Designing an antibody Fv against UPF0102 protein CLFO_22760

The target is the UPF0102 protein CLFO_22760, from Eubacteriales. The site is mostly one face of a helix, along with the loop leading into it, a nearby strand and the end of the chain.

Target sequence: MKKKTGHYGEQLSRKYFINKGYLILNSNYRTRLGEIDIIAQKDDTIIFVEVKTRKTMTFGLAREAVNYKKQVTLIKLAEQYIQYKKLKNMNFRFDVMEVQWNENKNQYEINHIENAF

Starting Fv: VH: EVQLQESGPSLVKPSQTLSLTCSVTGDSISSVLWSWIRKFPGNKLEYMGYIPLLVNPKYHPSLKSRISITRDTSKNQYYLQLNSVTTEDTATYYCARYEDYYWGQGTSVTVSS VL: DIVLTQSPATLSVTPGDSVSLSCRASQSVSDDLHWYQQKSHESPRLLIKYASESLSGIPSRFSGSGSGTDFTLSINSVETEDFGMYFCQQVQYFPPTFGGGTKLEIK

Predicted structure:
């Protein structure tokens, strides 16, 4: 089911960011507007991350799959978080993590798309 | 009731910067996303970009090198700057609020020598 | 960018007629399509959002249908105040794009 695959993709993504030196601030941050999958920080930059997990080998589609309506929702959620935590003098960025099963290597592959929107 | 009103020059010379103001009443610009849209002669509409409250604005790729959208929350206004205009930028410019799609009345701008 | 093709370009009708306006997308936009009305010297007015969602304050004679690439705005029993331009807009992909419009005019 999608939740099981999405949960694993989010776990892999968190490990990826930790290995890159990010501090995970929140996972699955929820309000009435929806959810942000990962919120992480490195230096003075806070990233808001959408994780897309796919069984296909086509990475480009994940970037296009965060449509304009979803982008606006994520921006509203991020701004609620920024206000709630009273974050100041920070840089904010929206990223997409594309997590896709590679049949040839029998493993998941990660594509990190910075500034996706 | 939400109301948006565009203001600025109606005539701009080529190579100059077009600067427009959107004044908002009945809502705070800190609550949603705010947009600029233009309508060319011949009824072609183009979405130019939007500005949120706390994160960076997003622009149409064809305009990215010369457009700037900014805000002043203390005045409840947001702004459009379009640099290096040509006659191709002659249009009616609208400010608009996302989601409920409130539009201003529009302001006609001619770019001409 | 996603191209939206509206047809017909002009539709001449008598008040009381029922009409359908077409919007076709160059690729699937799911149901992320809006319909606007714009009369002379007025700003655009949102009629239908997300292909078929009604809006408060919009007469019930306006309805939308379709998904994917093919969308229709229907006006049941056109009234004299309905004449003007009609635009579709896709909002699935950035930048949002608009169709070229259909002019609804009196016959």
């Amino acid at each position: 089911m999608k939740k099981k695959t999405g949960h694993y993709g989010e776990q892999l993504s968190r490990k990826y960011f930790i290995n890159k030196g990010y501090l995970i601030l929140n996972s699955n941050y929820r309000t009435r507007l929806g959810e942000i999958d990962i919120i992480a920080q490195k230096d003075d930059t806070i990233i808001f991350v959408e994780v897309k997990t796919r069984k296909t080998m086509t990475f480009g589609l994940a970037r296009e799959a965060v449509n304009y309506k979803k982008q606006v929702t994520l921006i509203k959620l991020a701004e609620q978080y920024i206000q709630y935590k009273k974050l100041k003098n920070m840089n904010f960025r929206f990223d997409v993590m594309e997590v896709q099963w590679n049949e040839n290597k029998n493993q998941y592959e990660i594509n990190h798309i910075e500034n996706a929107f | 009731e939400v109301q948006l009103q565009e203001s600025g020059p109606s005539l701009v010379k080529p190579s100059q910067t077009l600067s427009l103001t959107c004044s908002v009443t009945g809502d705070s610009i800190s609550s949603v996303l705010w947009s600029w849209i233009r309508k060319f002669p011949g009824n072609k509409l183009e979405y130019m970009g939007y500005i949120p409250l706390l994160v960076n604005p997003k622009y149409h790729p064809s305009l990215k090198s010369r457009i700037s959208i900014t805000r002043d929350t203390s005045k409840n206004q947001y702004y459009l700057q379009l640099n290096s205009v040509t006659t191709e930028d002659t249009a009616t410019y609208y400010c608009a609020r996302y989601e409920d799609y409130y539009w201003g009345q529009g302001t006609s701008v001619t770019v001409s020598s | 960018d996603i191209v939206l093709t509206q047809s017909p370009a002009t539709l001449s009708v008598t008040p009381g007629d029922s009409v359908s306006l077409s919007c076709r997308a160059s690729q699937s936009v799911s149901d992320d399509l809006h319909w606007y009305q714009q009369k002379s010297h007025e700003s655009p007015r949102l009629l239908i959002k997300y292909a078929s969602e009604s809006l408060s304050g919009i007469p019930s004679r306006f309805s939308g249908s379709g998904s994917g690439t093919d969308f229709t705005l229907s006006i049941n029993s056109v009234e004299t105040e309905d004449f003007g331009m009609y635009f579709c807009q896709q909002v699935q992909y950035f930048p949002p794009t608009f169709g070229g419009g259909t002019k609804l005019e009196i016959k």

All structures and binding outcomes here come from a computational prediction, and none has been measured in an experiment. HC and LC mark residues of the binder's heavy and light chains, numbered sequentially along each chain rather than by an antibody scheme. Residues without a prefix belong to the target.

In the starting model, the LC loops meet E64, N67 and K69 near the beginning of the helix, and both chains surround Y68. The HC covers V72, I75, K76 and E79 farther along, with CDR-H2 reaching F92 and F94 on the strand. Each candidate is made from, and compared with, the best design so far, called the parent.

1. LC Y93K replaces a CDR-L3 tyrosine that rests against E64. The candidate is predicted to bind about as well as the parent, which stays. The lysine finds no lasting contact, although its charge could have paired with the glutamate. This suggests that the tyrosine's contact with E64 contributes little.

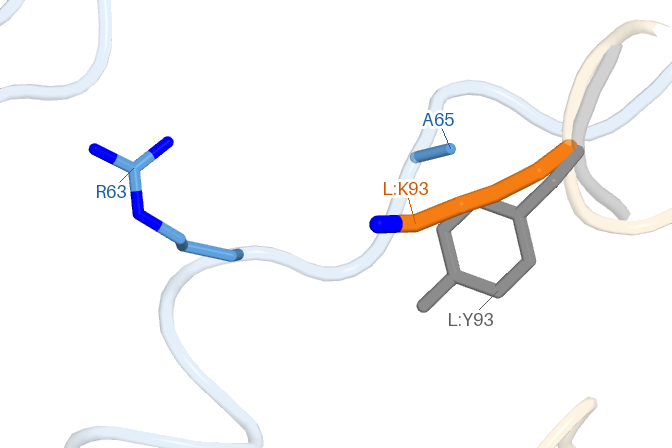
LC Y93K near target R63 and A65, with the old binder laid onto the new pose, the old side chain in gray, the new one in orange and target residues in blue. In every panel, a dashed line is a polar contact in that particular model; the description keeps to bonds found in a majority of the models.

2. LC Y50N and LC F94R replace two aromatics, the first lying against K69 and the second against Y68. Predicted binding is essentially unchanged, and neither edit is kept. The asparagine hydrogen bonds to K69, while the arginine only grazes Y68, Q71, A116 and F117. Elsewhere, LC D32 gains a salt bridge to K69, and the HC packing along the helix is rearranged. The new polar contacts may make up for the lost aromatic packing.

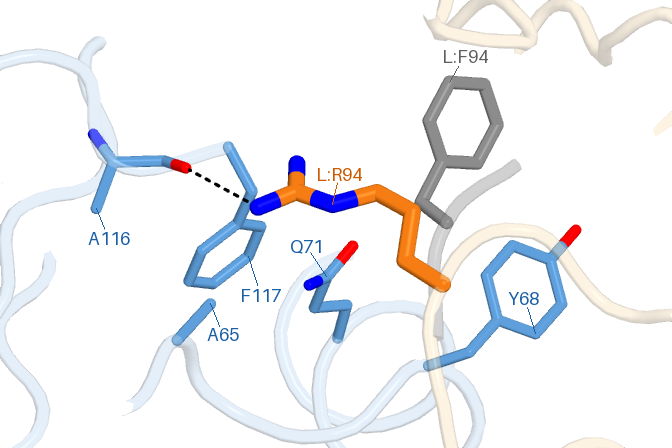
LC F94R with target A65, Y68, Q71, A116 and F117.

3. HC L33Y changes a CDR-H1 leucine that sits on V72, I75 and K76, in the middle of the helix. This candidate is predicted to bind far better and becomes the parent. The tyrosine keeps that packing, extends it to E79, and hydrogen bonds to both E79 and the K76 backbone. HC L53 and HC K58 gain packing on E79 and I75 respectively, while HC Y50 comes off I75 and LC Y50 comes off K69. Tyrosine probably suits this spot because its ring covers the nonpolar surface while its hydroxyl reaches polar partners that leucine cannot use.

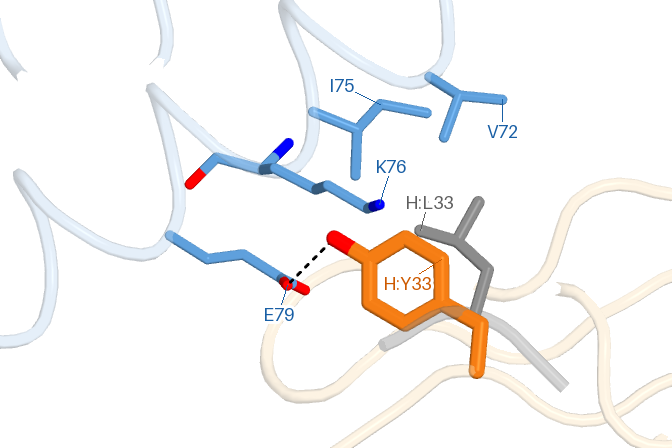
HC L33Y with target V72, I75, K76 and E79.

4. HC V55I is paired with LC Q92H. The valine touches E79, F92 and F94 and bonds to E79 through its backbone. The glutamine lies against N67 and shares a backbone hydrogen bond with Y68. The pair is predicted to improve binding, and both edits are carried forward. Isoleucine retains the valine's contacts and adds I75, while histidine repeats those of the glutamine. Fuller packing of the hydrophobic patch between helix and strand is a plausible reason, though neither edit is tested alone.

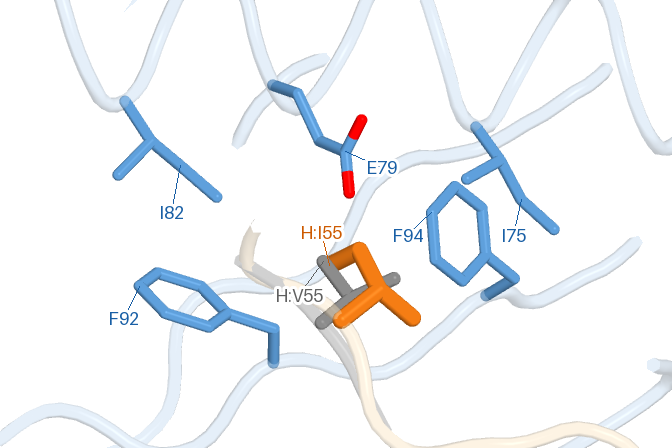
HC V55I with target I75, E79, I82, F92 and F94.

5. HC Y33M replaces the tyrosine that spans V72, I75, K76 and E79, and LC V91I enlarges a CDR-L3 residue touching Y68. The combination is computed to be strongly unfavorable and is dropped. Methionine still covers V72, I75 and K76, but it neither touches nor bonds to E79, and HC L53 loses its packing there too. The isoleucine stays on Y68. Methionine thus behaves much like the original leucine, which points to the lost E79 contacts as the cause, although the LC edit could share the blame.

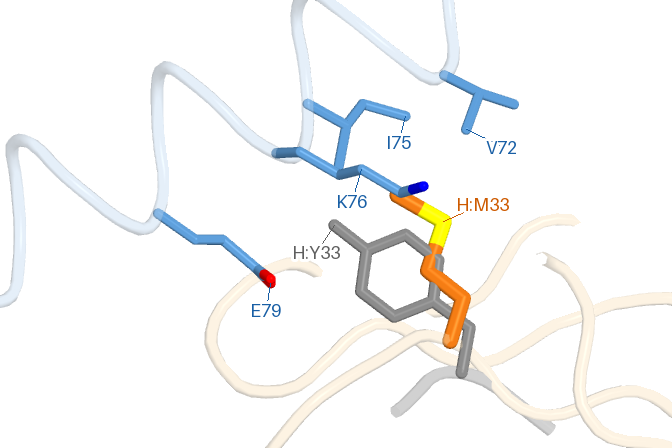
HC Y33M with target V72, I75, K76 and E79.

6. HC Y98N shrinks a CDR-H3 residue that lies against Y68 and V72, and LC P96L replaces a CDR-L3 proline that also touches Y68. The candidate is predicted to bind better and takes over as parent. The asparagine trades the ring's packing for a hydrogen bond to Y68, the leucine maintains nonpolar contact with Y68, and LC Y93 now reaches N67 as well. Y68 may be better served by a small polar partner for its hydroxyl and an aliphatic one for its ring, but the gain can only be assigned to the pair.

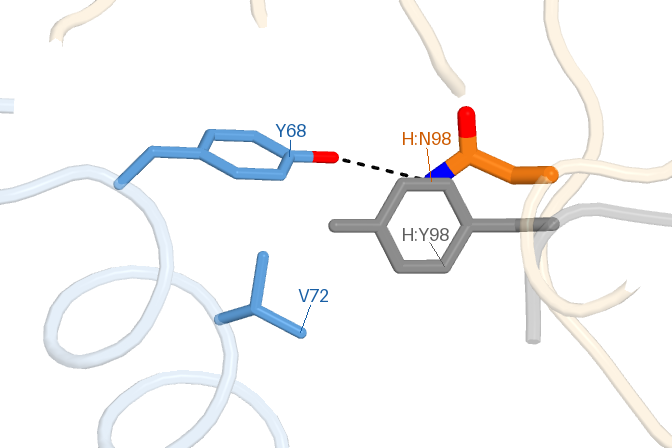
HC Y98N with target Y68 and V72.

7. HC P52R and HC L54N both alter CDR-H2. The proline sits on I75, and the leucine covers E79, I82 and Q83 while its backbone bonds to E79. These edits are predicted to impair binding severely, so the parent stays. Neither new residue can be placed with confidence, leaving no contacts to interpret. On general grounds, losing the proline could loosen the loop, and polar side chains are a poor match for I75 and I82.

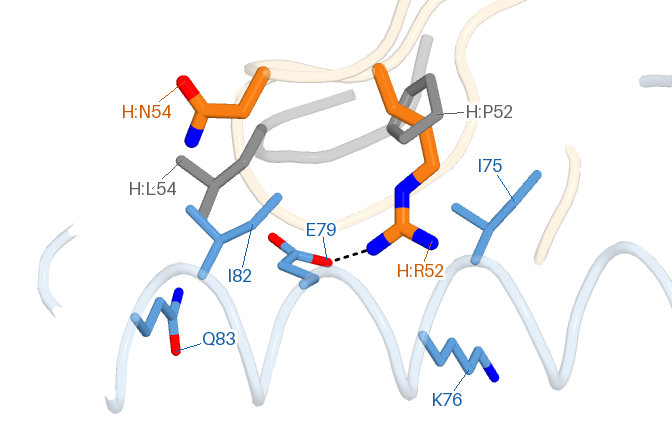
HC P52R and HC L54N with target I75, K76, E79, I82 and Q83.

8. HC K58L changes a CDR-H2 lysine that lies along I75 and F117 and hydrogen bonds to the F117 backbone. It comes with LC L55V, at a CDR-L2 position with no stable target contact. The result is computed to be neutral, and neither edit is kept. HC L58 gives up the hydrogen bond but touches Q71, I75 and F117, and LC V55 remains out of contact. HC Y50 gains a hydrogen bond to Q71 and packing on I75, while LC H92 loses its packing on N67. The gains and losses appear to cancel.

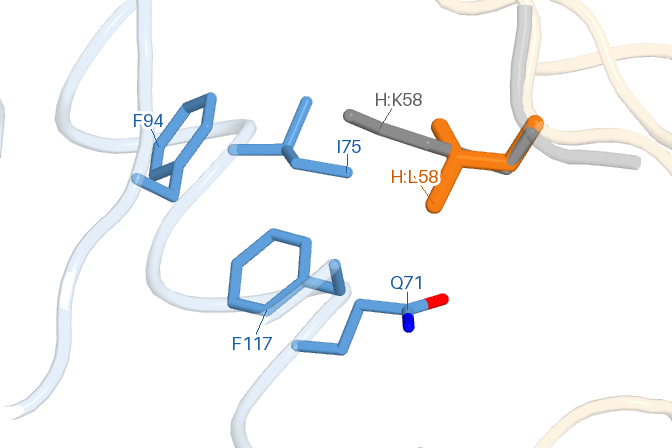
HC K58L with target Q71, I75, F94 and F117.

9. HC L53I alters a leucine that meets E79 through both packing and a backbone hydrogen bond, and LC Y93L removes the ring lying on E64 and N67. Predicted binding is about level with the parent, which is retained. The isoleucine keeps only the backbone bond. LC L93 touches only N67, and LC H92 no longer packs there. At HC 53 the backbone bond probably matters more than the shape of the side chain.

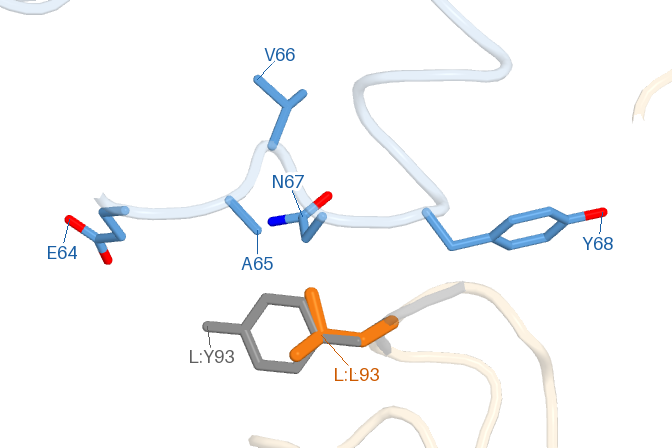
LC Y93L with target E64, A65, V66, N67 and Y68.

10. HC K58L again replaces the lysine on I75 and F117, this time with HC E99D, which shortens the CDR-H3 glutamate that forms a salt bridge with K76. The candidate is predicted to bind no better or worse, and it is not carried forward. The leucine and its surroundings behave as in candidate 8. The aspartate, presumably too short to reach K76, makes no consistent contact. The salt bridge therefore seems dispensable in this setting, as solvent-exposed charge pairs often are.

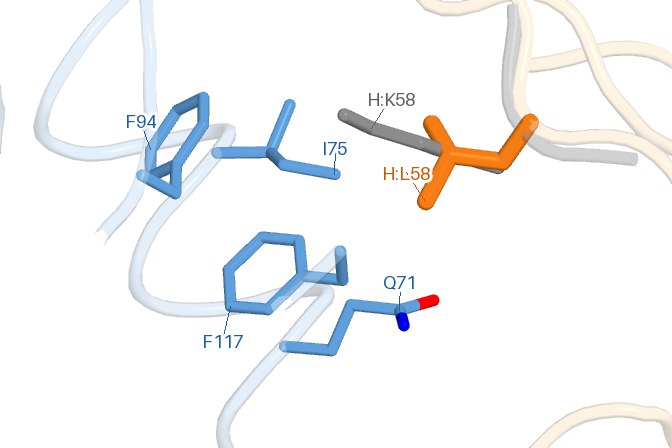
HC K58L in this candidate, with target Q71, I75, F94 and F117.

11. HC I55N puts an amide in place of the isoleucine that contacts I75, E79, F92 and F94, and LC Y93M replaces the tyrosine on E64 and N67. The candidate is predicted to bind far worse and is discarded. The asparagine holds no steady contact, not even the backbone bond to E79, and the neighboring CDR-H2 contacts shift. The methionine settles on A65 and N67. Since LC 93 tolerates other edits, the likelier cause is a polar group facing the hydrophobic patch at HC 55.

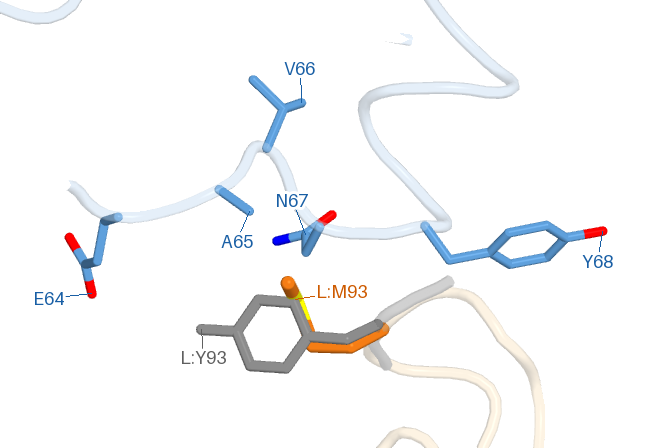
LC Y93M with target E64, A65, V66, N67 and Y68.

12. HC P52V replaces the proline on I75, and HC N98D puts a charge on the residue that hydrogen bonds to Y68. Together they are computed to be highly unfavorable, and the parent stands. The modelled pose is too uncertain for contacts to explain why. A less constrained CDR-H2, the cost of burying a carboxylate beside Y68, or both could be responsible.

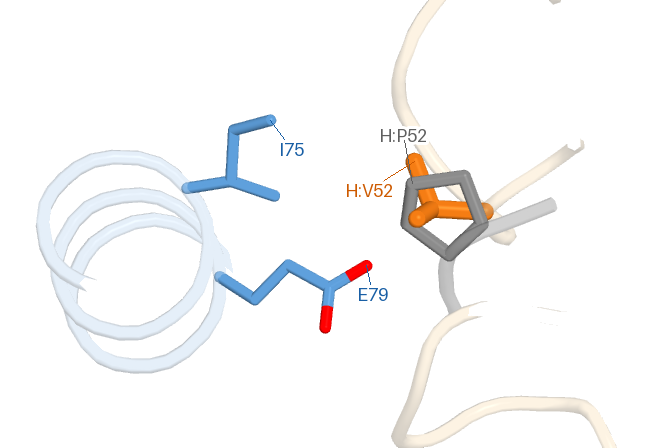
HC P52V with target I75 and E79.

13. HC L53W and LC Y93W bring tryptophan to two positions, replacing the leucine against E79 and the tyrosine against E64 and N67. Predicted binding hardly moves, so neither is adopted. HC W53 keeps the backbone bond to E79 but not the packing, and LC W93 lies on A65 and N67. Both positions seem to have room for a large ring without offering a pocket that rewards it.

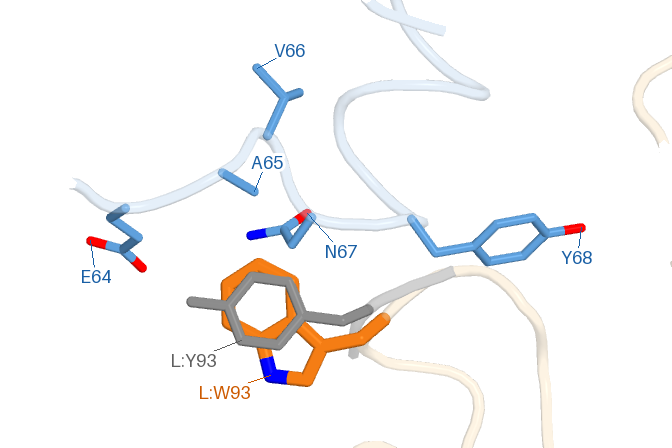
LC Y93W with target E64, A65, V66, N67 and Y68.

14. HC K58L now comes alone, removing the lysine that touches I75 and F117 and bonds to the F117 backbone. The edit is computed to be neutral, and the parent keeps its lysine. Once more the leucine covers Q71, I75 and F117, HC Y50 picks up Q71 and I75, and LC H92 slips off N67. This looks like an even exchange, which implies that the companion edits in candidates 8 and 10 also have little effect.

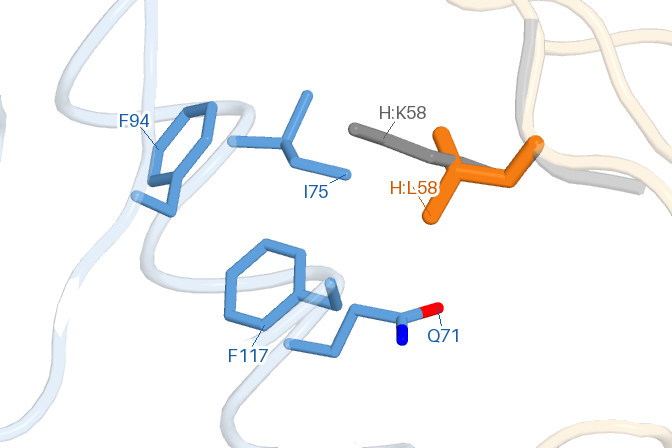
HC K58L as a single edit, with target Q71, I75, F94 and F117.

15. HC P52V replaces the proline on I75, this time alongside LC L96Y, which enlarges the leucine on Y68. The pair is predicted to impair binding greatly and is not kept. The valine touches I75 and E79, and the tyrosine touches Y68 and hydrogen bonds to Q71, but the whole pose shifts. HC Y33 gains contact with Y68 while losing K76 and E79, including its hydrogen bond to the glutamate. The new contacts apparently cannot repay that loss, and either edit could be driving the shift.

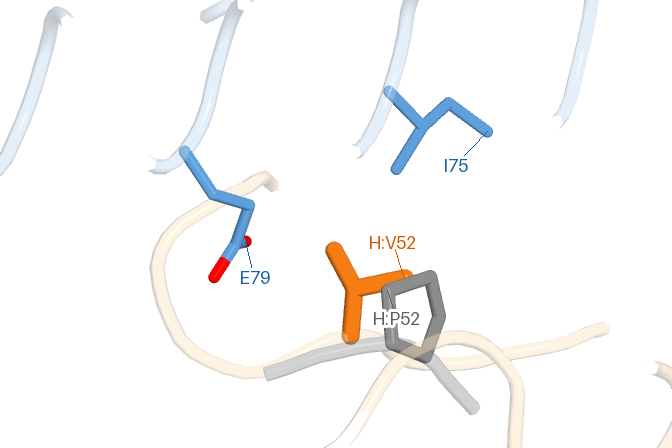
HC P52V in this candidate, with target I75 and E79.

16. HC Y50K replaces a CDR-H2 tyrosine that lies against Y68. The candidate is predicted to bind much worse, and the parent is unchanged. No reliable pose emerges, so the lysine's contacts are unknown. A reasonable inference is that the surroundings of Y68 suit a broad ring far better than a flexible, charged chain.

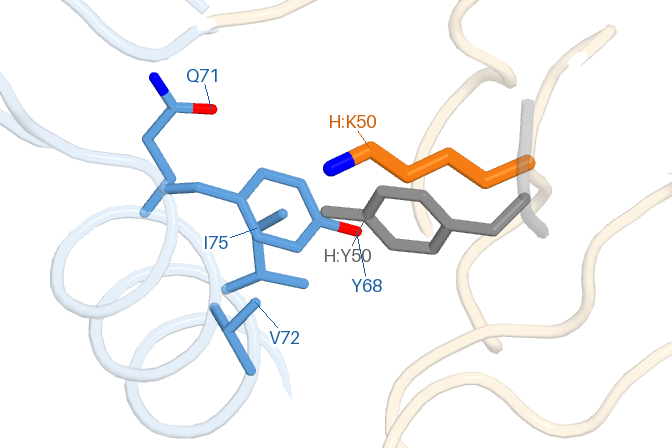
HC Y50K with target Y68, Q71, V72 and I75.

The best design overall is candidate 6, which carries HC L33Y, HC V55I, HC Y98N, LC Q92H and LC P96L. It is predicted to bind far better than the starting Fv, and its interface is modelled with confidence.

Final Fv: VH: EVQLQESGPSLVKPSQTLSLTCSVTGDSISSVYWSWIRKFPGNKLEYMGYIPLLINPKYHPSLKSRISITRDTSKNQYYLQLNSVTTEDTATYYCARNEDYYWGQGTSVTVSS VL: DIVLTQSPATLSVTPGDSVSLSCRASQSVSDDLHWYQQKSHESPRLLIKYASESLSGIPSRFSGSGSGTDFTLSINSVETEDFGMYFCQQVHYFPLTFGGGTKLEIK

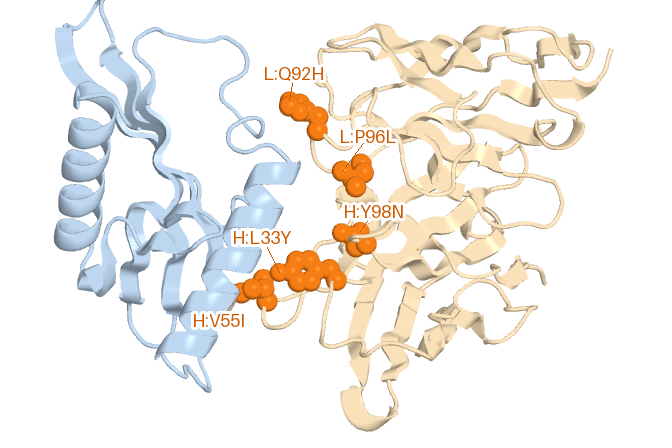
The whole final complex, with the target in pale blue, the binder in pale orange and the side chains that differ from the start as orange spheres.

The predictions favor a binder that holds this helix at both E79 and Y68 and covers the nonpolar surface between them. The clearest preference is for tyrosine at HC 33, which lies across V72, I75 and K76 and hydrogen bonds to E79. The backbone of HC 53 to 55 engages the same glutamate. Around it, the favored CDR-H2 has proline at HC 52 on I75, leucine at HC 54 on I82 and Q83, and a branched hydrophobic residue such as isoleucine at HC 55, reaching F92 and F94.

At Y68, the predictions favor keeping the tyrosine at HC 50 and combining a neutral hydrogen bonding residue at HC 98 with leucine at LC 96, while LC 92 supplies a backbone bond. There is more freedom in the side chains at HC 53, HC 58, HC 99 and LC 93, where changes can leave predicted binding about the same.

The predictions argue against lysine at HC 50 and against edits that break the hydrogen bonds to E79. They also disfavor replacing HC P52, polar residues at HC 54 or HC 55, aspartate at HC 98 and tyrosine at LC 96, though the evidence for each of these comes only from paired edits.